Side-chain swaps in a nanobody designed against the toxin RelE

The nanobody covered a surface of the bacterial addiction module toxin RelE made up of helices, strands and a little loop, where hydrophobic side chains lay among charged ones. Nothing here was measured: all structures and binding outcomes were computed predictions.

Target sequence: MAKALTVDPAVLRRLRESPKPEKIECLLALCELIEGFGRPHIHSGLGIRKLGNRLFECRAGLALRFVFLDRPDDLFVSFLGNHDEIKALLRSRKYR

Starting nanobody sequence: EVQLVESGGGLVQAGGSLRLSCVASGIILSPINNAWYRQPPGNERDWVATIQGDTTYYADSVKGRFTVSRDNAKNTLYLQMNSLEPEDTATYYCWDGLDDIWGQGTLVTVSS

The two are predicted to dock like this:
């Protein structure tokens, strides 16, 4: 059984503010993610990349990417942004 | 080790205010995706507010009454709660969305 997909409410609000073509691409990517994560023959075009412990990204069209967590009970989509925004997000892991 | 520690909860009368704090160690909060969630007694954990860089998002039930903010110098996330109602009674949790780390929670009780 495919793992459940949960989308952070902040990501949903970010999508609401997006132009319609971006919304459509993002929604299609989420549908593909539900079907394809952990099944290599199904996830064509998503470009899934591991970013860290249980942390992944996938493509959402040409310009945007989702960041998601592979949690025990679900895939949790926690961020939507461009490449530079994701790099900035990952820099927050630097510890003092 | 990443740790999140909430404080500032307590008993307050309806119409009152509280300010919750979440002190982070082992991680720099900005520009990280941080959120407040709450769990009312006997119910599931519900999203309250998110701060992501300088952008904030709120659940409809708290919009206009609650304000999330961050003090980067203190590495602390805040939730200012005004015009509190009995349905705001819950344990409030701080959450780090990048590492999926939860604080221990702080109880807020709003009496009528």
């Amino acid at each position: 059984m495919a793992k459940a997909l949960t989308v952070d409410p902040a990501v949903l609000r970010r999508l609401r503010e997006s132009p319609k073509p971006e919304k459509i691409e993002c929604l299609l990517a989420l549908c593909e993610l539900i079907e394809g994560f952990g099944r290599p023959h199904i996830h064509s075009g998503l470009g899934i990349r591991k970013l860290g412990n249980r942390l992944f990204e996938c493509r959402a069209g040409l310009a945007l990417r989702f960041v998601f967590l592979d949690r025990p009970d679900d895939l949790f989509v926690s961020f939507l942004g461009n490449h530079d925004e994701i790099k900035a997000l990952l820099r927050s892991r630097k510890y003092r | 080790e990443v740790q999140l520690v909430e404080s500032g909860g307590g008993l307050v009368q309806a119409g009152g205010s509280l300010r919750l704090s979440c002190v982070a160690s082992g991680i720099i909060l900005s520009p990280i995706n941080n959120a407040w969630y709450r769990q009312p007694p006997g119910n599931e954990r519900d999203w309250v507010a998110t701060i992501q860089g300088d952008t904030t998002y709120y659940a409809d039930s708290v919009k206009g009454r609650f304000t999330v903010s961050r003090d980067n110098a203190k590495n602390t996330l805040y939730l200012q709660m005004n015009s509190l109602e009995p349905e705001d009674t819950a344990t409030y949790y701080c959450w780090d969305g990048l590492d999926d780390i939860w604080g221990q929670g702080t109880l807020v009780t709003v009496s009528s």

Residues were numbered sequentially along each chain, not by an antibody scheme. Every swap was in the nanobody, and each variant was built from and compared with the current lead, initially the starting design.

The first swap, I32W, replaced a CDR1 isoleucine that only grazed target Leu89 and Ser92. Predicted affinity stood about level with that of the current lead, which was kept. Trp32 rested against target Leu89, but the added bulk apparently brought no net benefit.

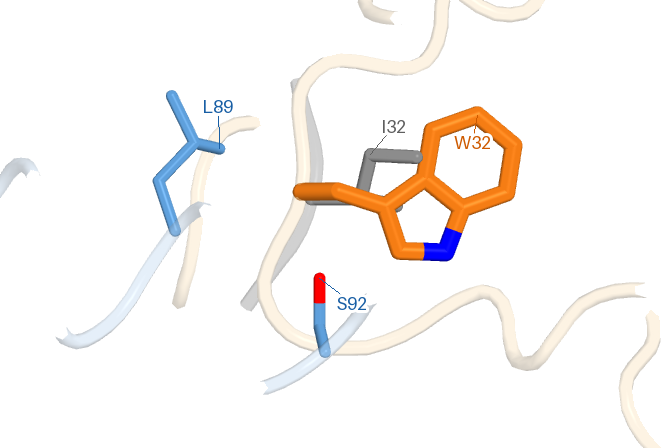
I32W beside target Leu89 and Ser92, with the old side chain gray, the new one orange and target residues blue. The close-ups each come from a single predicted structure, whose polar contacts are dashed; the description keeps to bonds found in a majority of the models.

P31A, Y58Q and D100F were made together. Pro31 in CDR1 had touched target Ala88, the Tyr58 backbone in CDR2 had hydrogen-bonded to target Arg13, and Asp100 in CDR3 had lain against target Leu69 and formed a salt bridge with Arg71. In simulations, the variant was predicted to bind less favorably than the current lead. It had no reliable pose, though losing the salt bridge was a plausible cost.

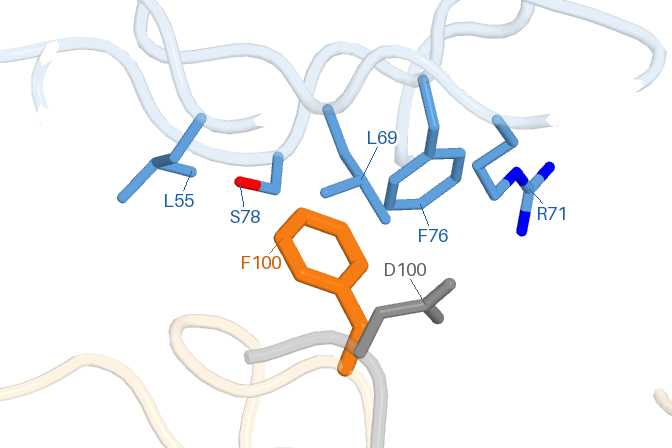
D100F with target Leu55, Leu69, Arg71, Phe76 and Ser78.

G26L, Y57L and W95L placed a leucine in each CDR. Gly26 had no steady partner, whereas Tyr57 had rested on target Ala10 and Arg13, and Trp95 on target Phe76. As a result of these swaps, predicted affinity decreased sharply. The pose was uncertain; leucine may have been a poor substitute for the broad aromatic faces.

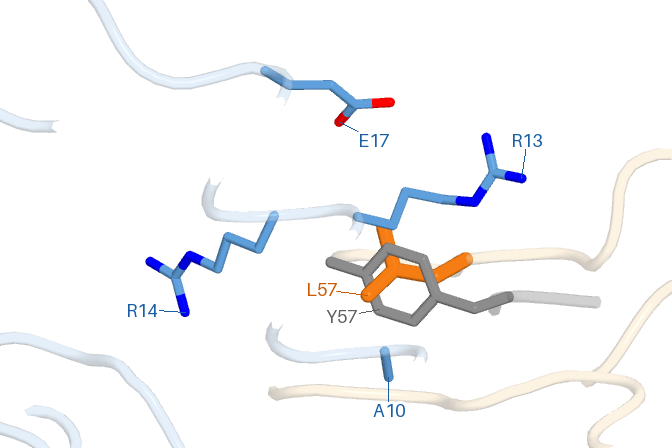
Y57L with target Ala10, Arg13, Arg14 and Glu17.

P31Y, Q52L and W95I changed residues that had contacted target Ala88, Phe79 and Phe76, respectively. The computed binding outcome was a large loss against the current lead. No dependable pose emerged. Removing nanobody Trp95 was again a possible cause, but its effect was not isolated.

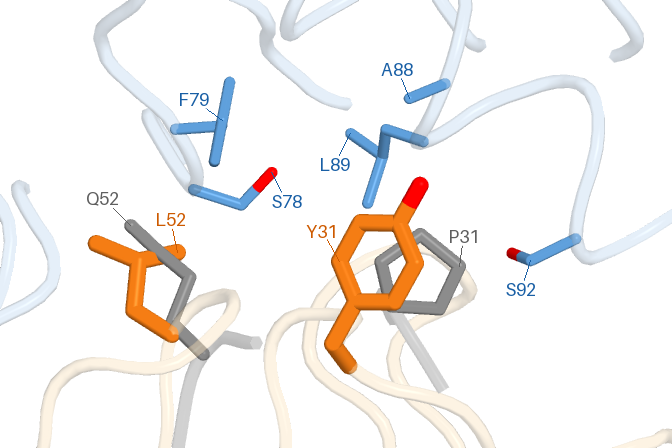
Q52L and P31Y with target Ser78, Phe79, Ala88, Leu89 and Ser92.

N33D, T50L and L98V came next. Asn33 in CDR1 had hydrogen-bonded to the backbone of target Ser78, Thr50 in CDR2 had met target Ala10, and Leu98 in CDR3 had lain against target Leu55, Leu89 and Arg93. Applied to the current lead, the swaps strongly disfavored modelled binding. The nanobody could not be placed reliably. Aspartate lacks asparagine's hydrogen-bond donor, which may have mattered opposite the target backbone.

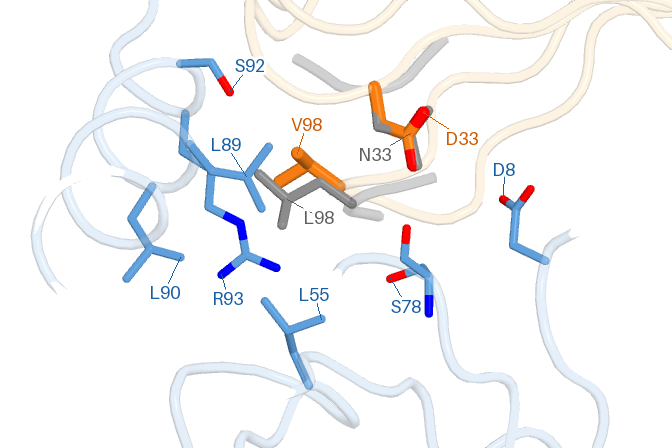
L98V and N33D laid onto the earlier design's pose, near target Asp8, Leu55, Ser78 and Leu89.

G26L returned with G97D and L98K. Gly26 had no steady contact, Gly97 in CDR3 had brushed target Leu69 and Ser78, and Leu98 had touched target Leu55, Leu89 and Arg93. For predicted binding, the combination was very harmful. Its contacts were unresolved, but charges would be expected to sit poorly beside the target's leucines.

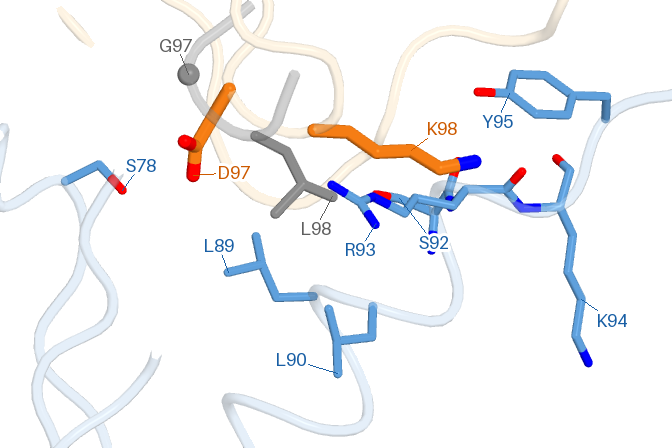
L98K and G97D laid onto the earlier design's pose, near target Ser78, Leu89, Leu90 and Arg93.

I32L moved the branch point of the CDR1 side chain that had grazed target Leu89 and Ser92. Predicted affinity stood above that of the current lead, and the variant took its place. Leu32 packed against target Val67, Phe79 and Leu90, suggesting that its shape reached a hydrophobic patch that isoleucine and tryptophan had missed. Nanobody Gln52 gained a hydrogen bond to the target Ser78 backbone, Pro31 met target Leu89, and Leu98 traded target Leu89 for Leu90.

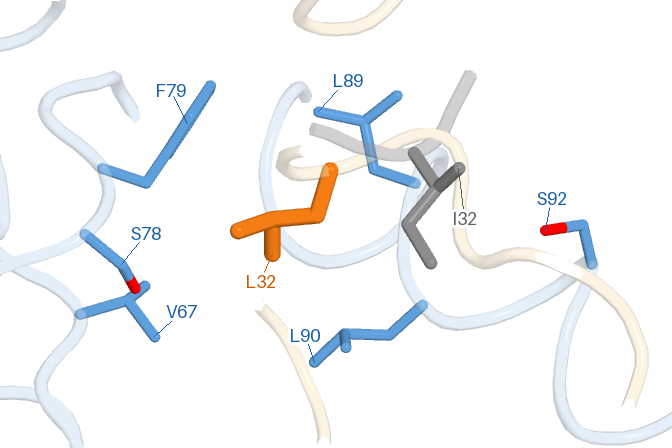
I32L with target Val67, Phe79, Leu89 and Leu90.

G53L, L98I and D99A were then combined. Gly53 in CDR2 had skimmed target Leu89, and Leu98 had contacted target Leu55, Leu90 and Arg93. Asp99 in CDR3 had made a backbone hydrogen bond to target Arg54 and a salt bridge with Arg93. In simulations, the variant was predicted to bind far more favorably, and it became the current lead.

Leu53 lay against target Phe79 and Glu85, Ile98 met target Leu55 and Leu89, and Ala99 had no steady partner. Nanobody Gln52 gained target Ala10, while Pro31 lost target Leu89. Nanobody Leu32 left target Val67 and Leu90 and now sat on Phe79 and Leu89. New hydrophobic packing may have outweighed the lost salt bridge, although no single swap could be credited.

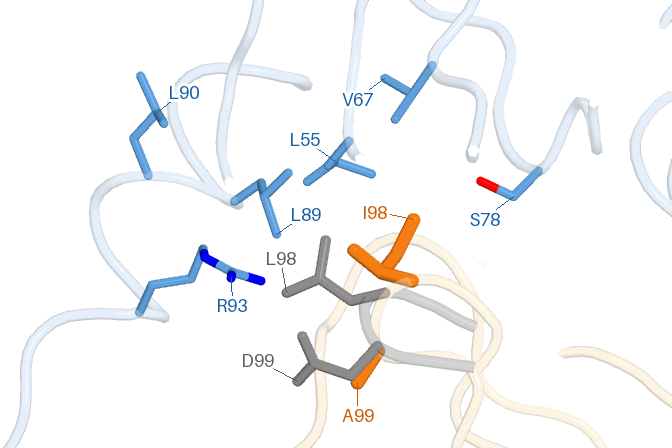
L98I and D99A with target Leu55, Leu89, Leu90 and Arg93.

L32F put an aromatic ring where leucine had touched target Phe79 and Leu89. As a result, predicted affinity decreased steeply. Phe32 retained only target Leu89, and nanobody Gln52 lost target Ala10. The larger, rigid ring probably fitted this patch less well.

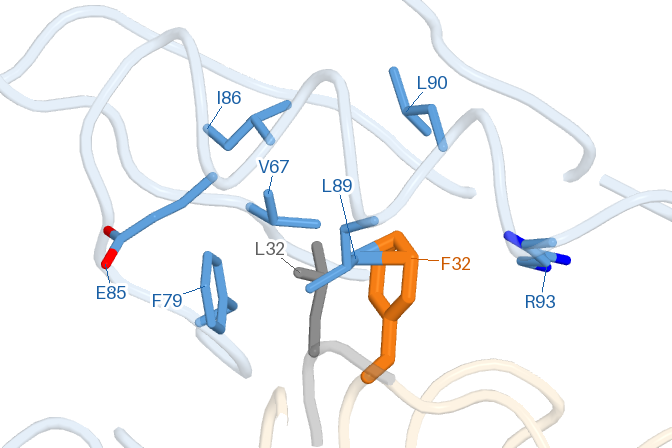
L32F with target Val67, Phe79, Ile86 and Leu89.

S30A, Y58L and D100E followed. Ser30 in CDR1 had brushed target Leu89, the Tyr58 backbone had bonded to target Arg13, and Asp100 had engaged target Leu69 and Arg71. The computed outcome, relative to the current lead, was a large loss. Ala30 grazed target Ser92, Leu58 kept the backbone bond, and Glu100 kept its partners while adding a salt bridge to target Arg54. Nanobody Ile98 gained target Arg93, and Gln52 lost target Ala10. These contacts did not explain so large a drop.

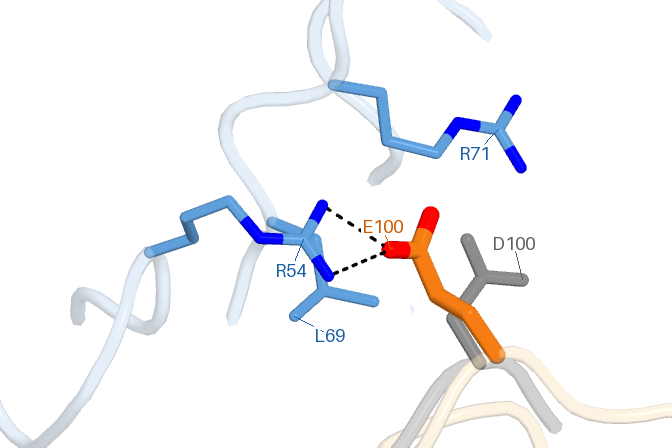
D100E with target Arg54, Leu69 and Arg71.

L32P, N33E and I98L altered CDR1 and CDR3. Leu32 had rested on target Phe79 and Leu89, Asn33 had hydrogen-bonded to target Asp8 and the Ser78 backbone, and Ile98 had met target Leu55 and Leu89. Applied to the current lead, the swaps heavily disfavored predicted binding. No trustworthy pose resulted. Proline may have distorted CDR1, and glutamate may have been repelled by target Asp8.

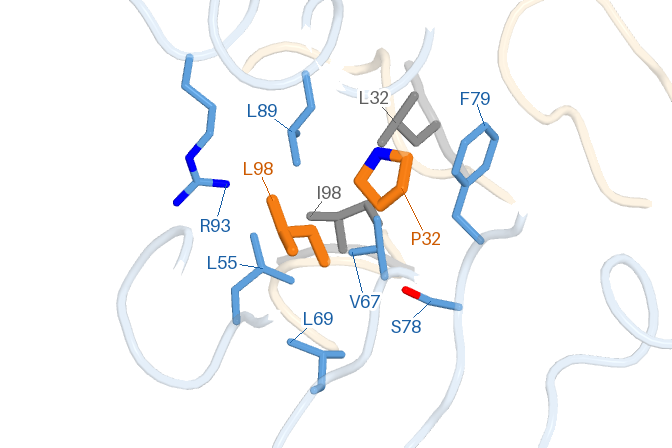
I98L and L32P laid onto the earlier design's pose, near target Leu55, Phe79 and Leu89.

L32W, T50L and Y57V were tried together. Leu32 had contacted target Phe79 and Leu89, Thr50 target Ala10, and Tyr57 target Ala10, Arg13 and Arg14. For modelled binding, the set was very harmful. The pose was uncertain, leaving crowding at nanobody positions 32 and 50 and loss of the tyrosine ring as possible causes.

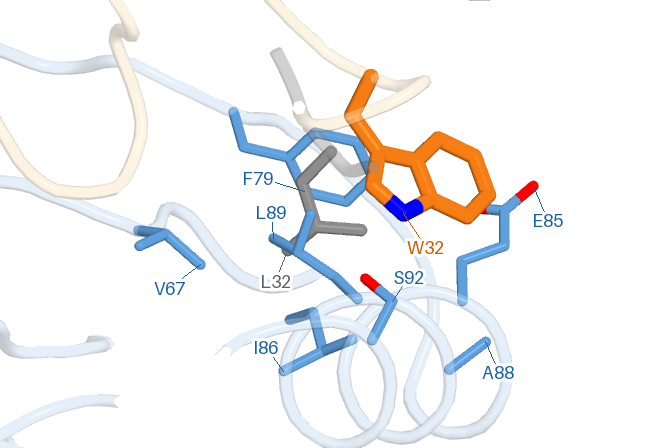
L32W with target Val67, Phe79, Ile86 and Leu89.

I28T made a CDR1 residue that had skimmed target Ser92 and Lys94 smaller and more polar. Predicted affinity stood roughly level with that of the current lead, which was retained. Thr28 still grazed target Ser92, suggesting a peripheral position that contributed little.

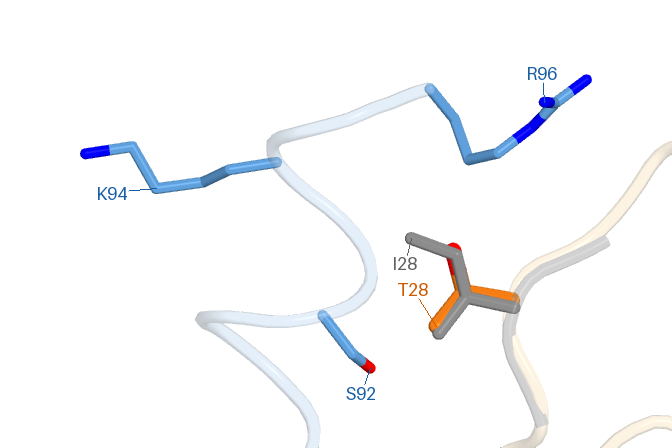
I28T with target Ser92, Lys94 and Arg96.

G97S added a small side chain where CDR3 had lightly touched target Leu69, Phe76 and Ser78. In simulations, the variant was predicted to bind far less favorably than the current lead. Ser97 grazed those same residues and target Asp8. However, nanobody Leu32 lost its packing against target Phe79 and Leu89, and Asn33 lost its bond to target Asp8, while Ile98 gained target Arg93. Glycine's small size or backbone freedom may have been needed for CDR1 to seat closely.

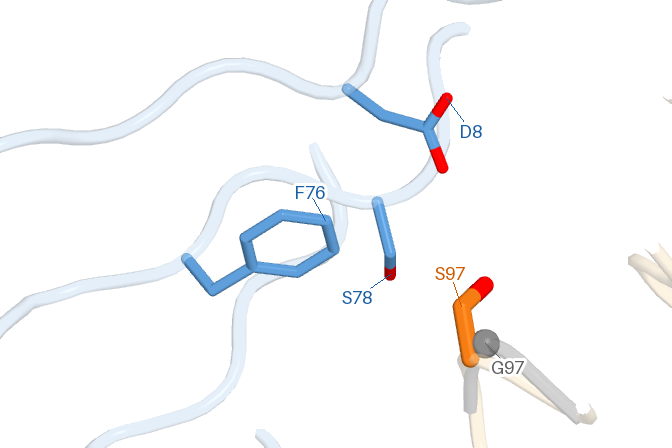
G97S with target Asp8, Phe76 and Ser78.

L32R, T50Y and D100S spanned the CDRs. Leu32 had lain on target Phe79 and Leu89, Thr50 on target Ala10, and Asp100 had engaged target Leu69 and Arg71. With these swaps, predicted affinity decreased greatly. The nanobody adopted a different pose, with Tyr50 against target Pro19, Pro21 and Glu22 and hydrogen-bonded to the last. Arg32 merely brushed target Asn82 and Glu85, and Ser100 target Arg14 and Glu17. A charge at the hydrophobic patch, added bulk and a lost salt bridge could each have undermined the original pose.

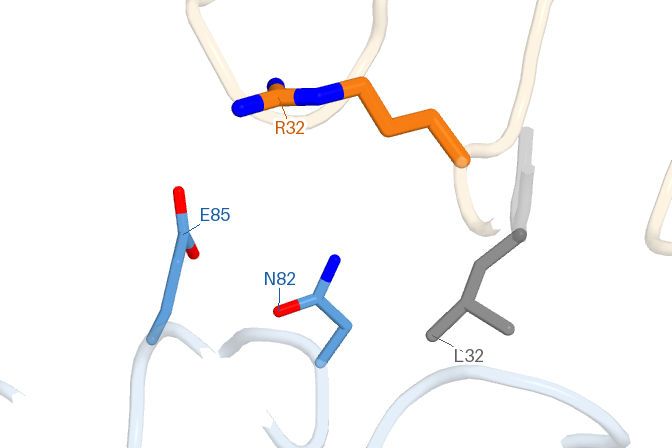
L32R near target Asn82 and Glu85, with the old binder laid onto the new pose.

L32I restored the starting residue where leucine had contacted target Phe79 and Leu89. Compared with the current lead, the computed outcome was a large loss. Ile32 touched both residues and nanobody Ile98 gained target Arg93, so the contacts gave no explanation. Isoleucine branches closer to the backbone, which may have made for a poorer fit.

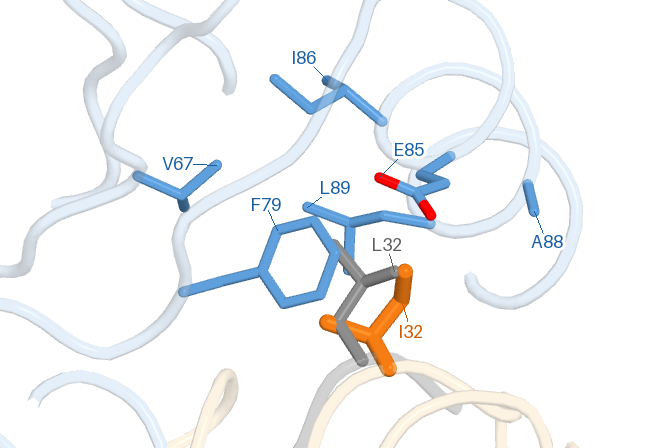
L32I with target Val67, Phe79, Ile86 and Leu89.

Y58K replaced the CDR2 tyrosine whose backbone had bonded to target Arg13. Applied to the current lead, it was predicted to be about binding-neutral and was not carried forward. Lys58 kept the bond, presumably because that contact did not involve its side chain.

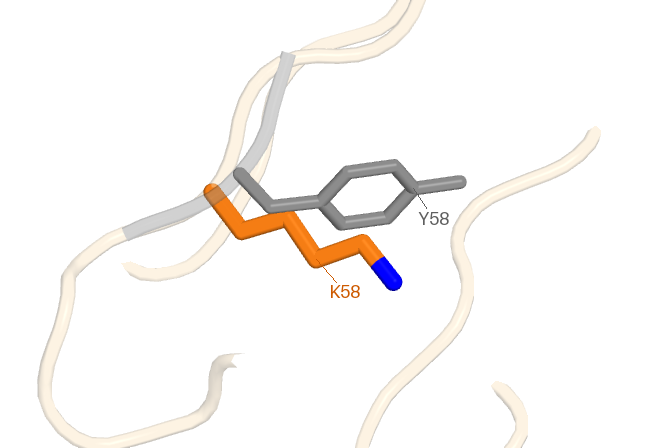
Y58K, with no target residue close enough to be drawn.

The best design overall carried I32L, G53L, L98I and D99A. It was predicted to bind far better than the start, with a confidently modelled interface.

Final sequence: EVQLVESGGGLVQAGGSLRLSCVASGIILSPLNNAWYRQPPGNERDWVATIQLDTTYYADSVKGRFTVSRDNAKNTLYLQMNSLEPEDTATYYCWDGIADIWGQGTLVTVSS

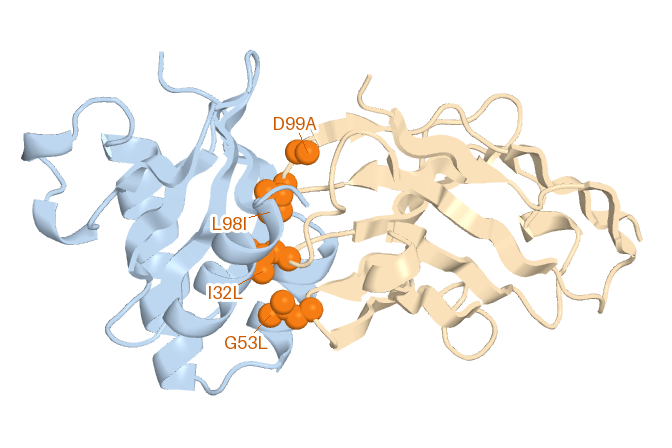
The final complex, with the target pale blue, the nanobody pale orange and side chains differing from the start as orange spheres.

The predictions favored aliphatic side chains over the target's Leu55, Phe79 and Leu89. The clearest preference was for leucine at nanobody position 32, where isoleucine and phenylalanine fared much worse in the final background. Nanobody Leu53 and Ile98 were favored as a set with Ala99. Glycine was preferred at position 97, where even serine was costly.

Around this core, the favored design kept polar Asn33 and Gln52 bonded to the target Ser78 backbone, and small Thr50 against target Ala10. Aromatic Trp47 and Tyr57 covered the helix around target Arg13, and Trp95 covered target Phe76. Acidic Asp60 and Asp100 paired with target Arg13 and Arg71, respectively. None of these nanobody residues was swapped alone, so their individual importance remained an inference. Nanobody positions 28 and 58 tolerated the single swaps tried.

The predictions disfavored combinations that put charges against the hydrophobic patch, enlarged nanobody Thr50, or removed the rings of its Tyr57 or Trp95. An extra salt bridge was no guarantee of better predicted binding.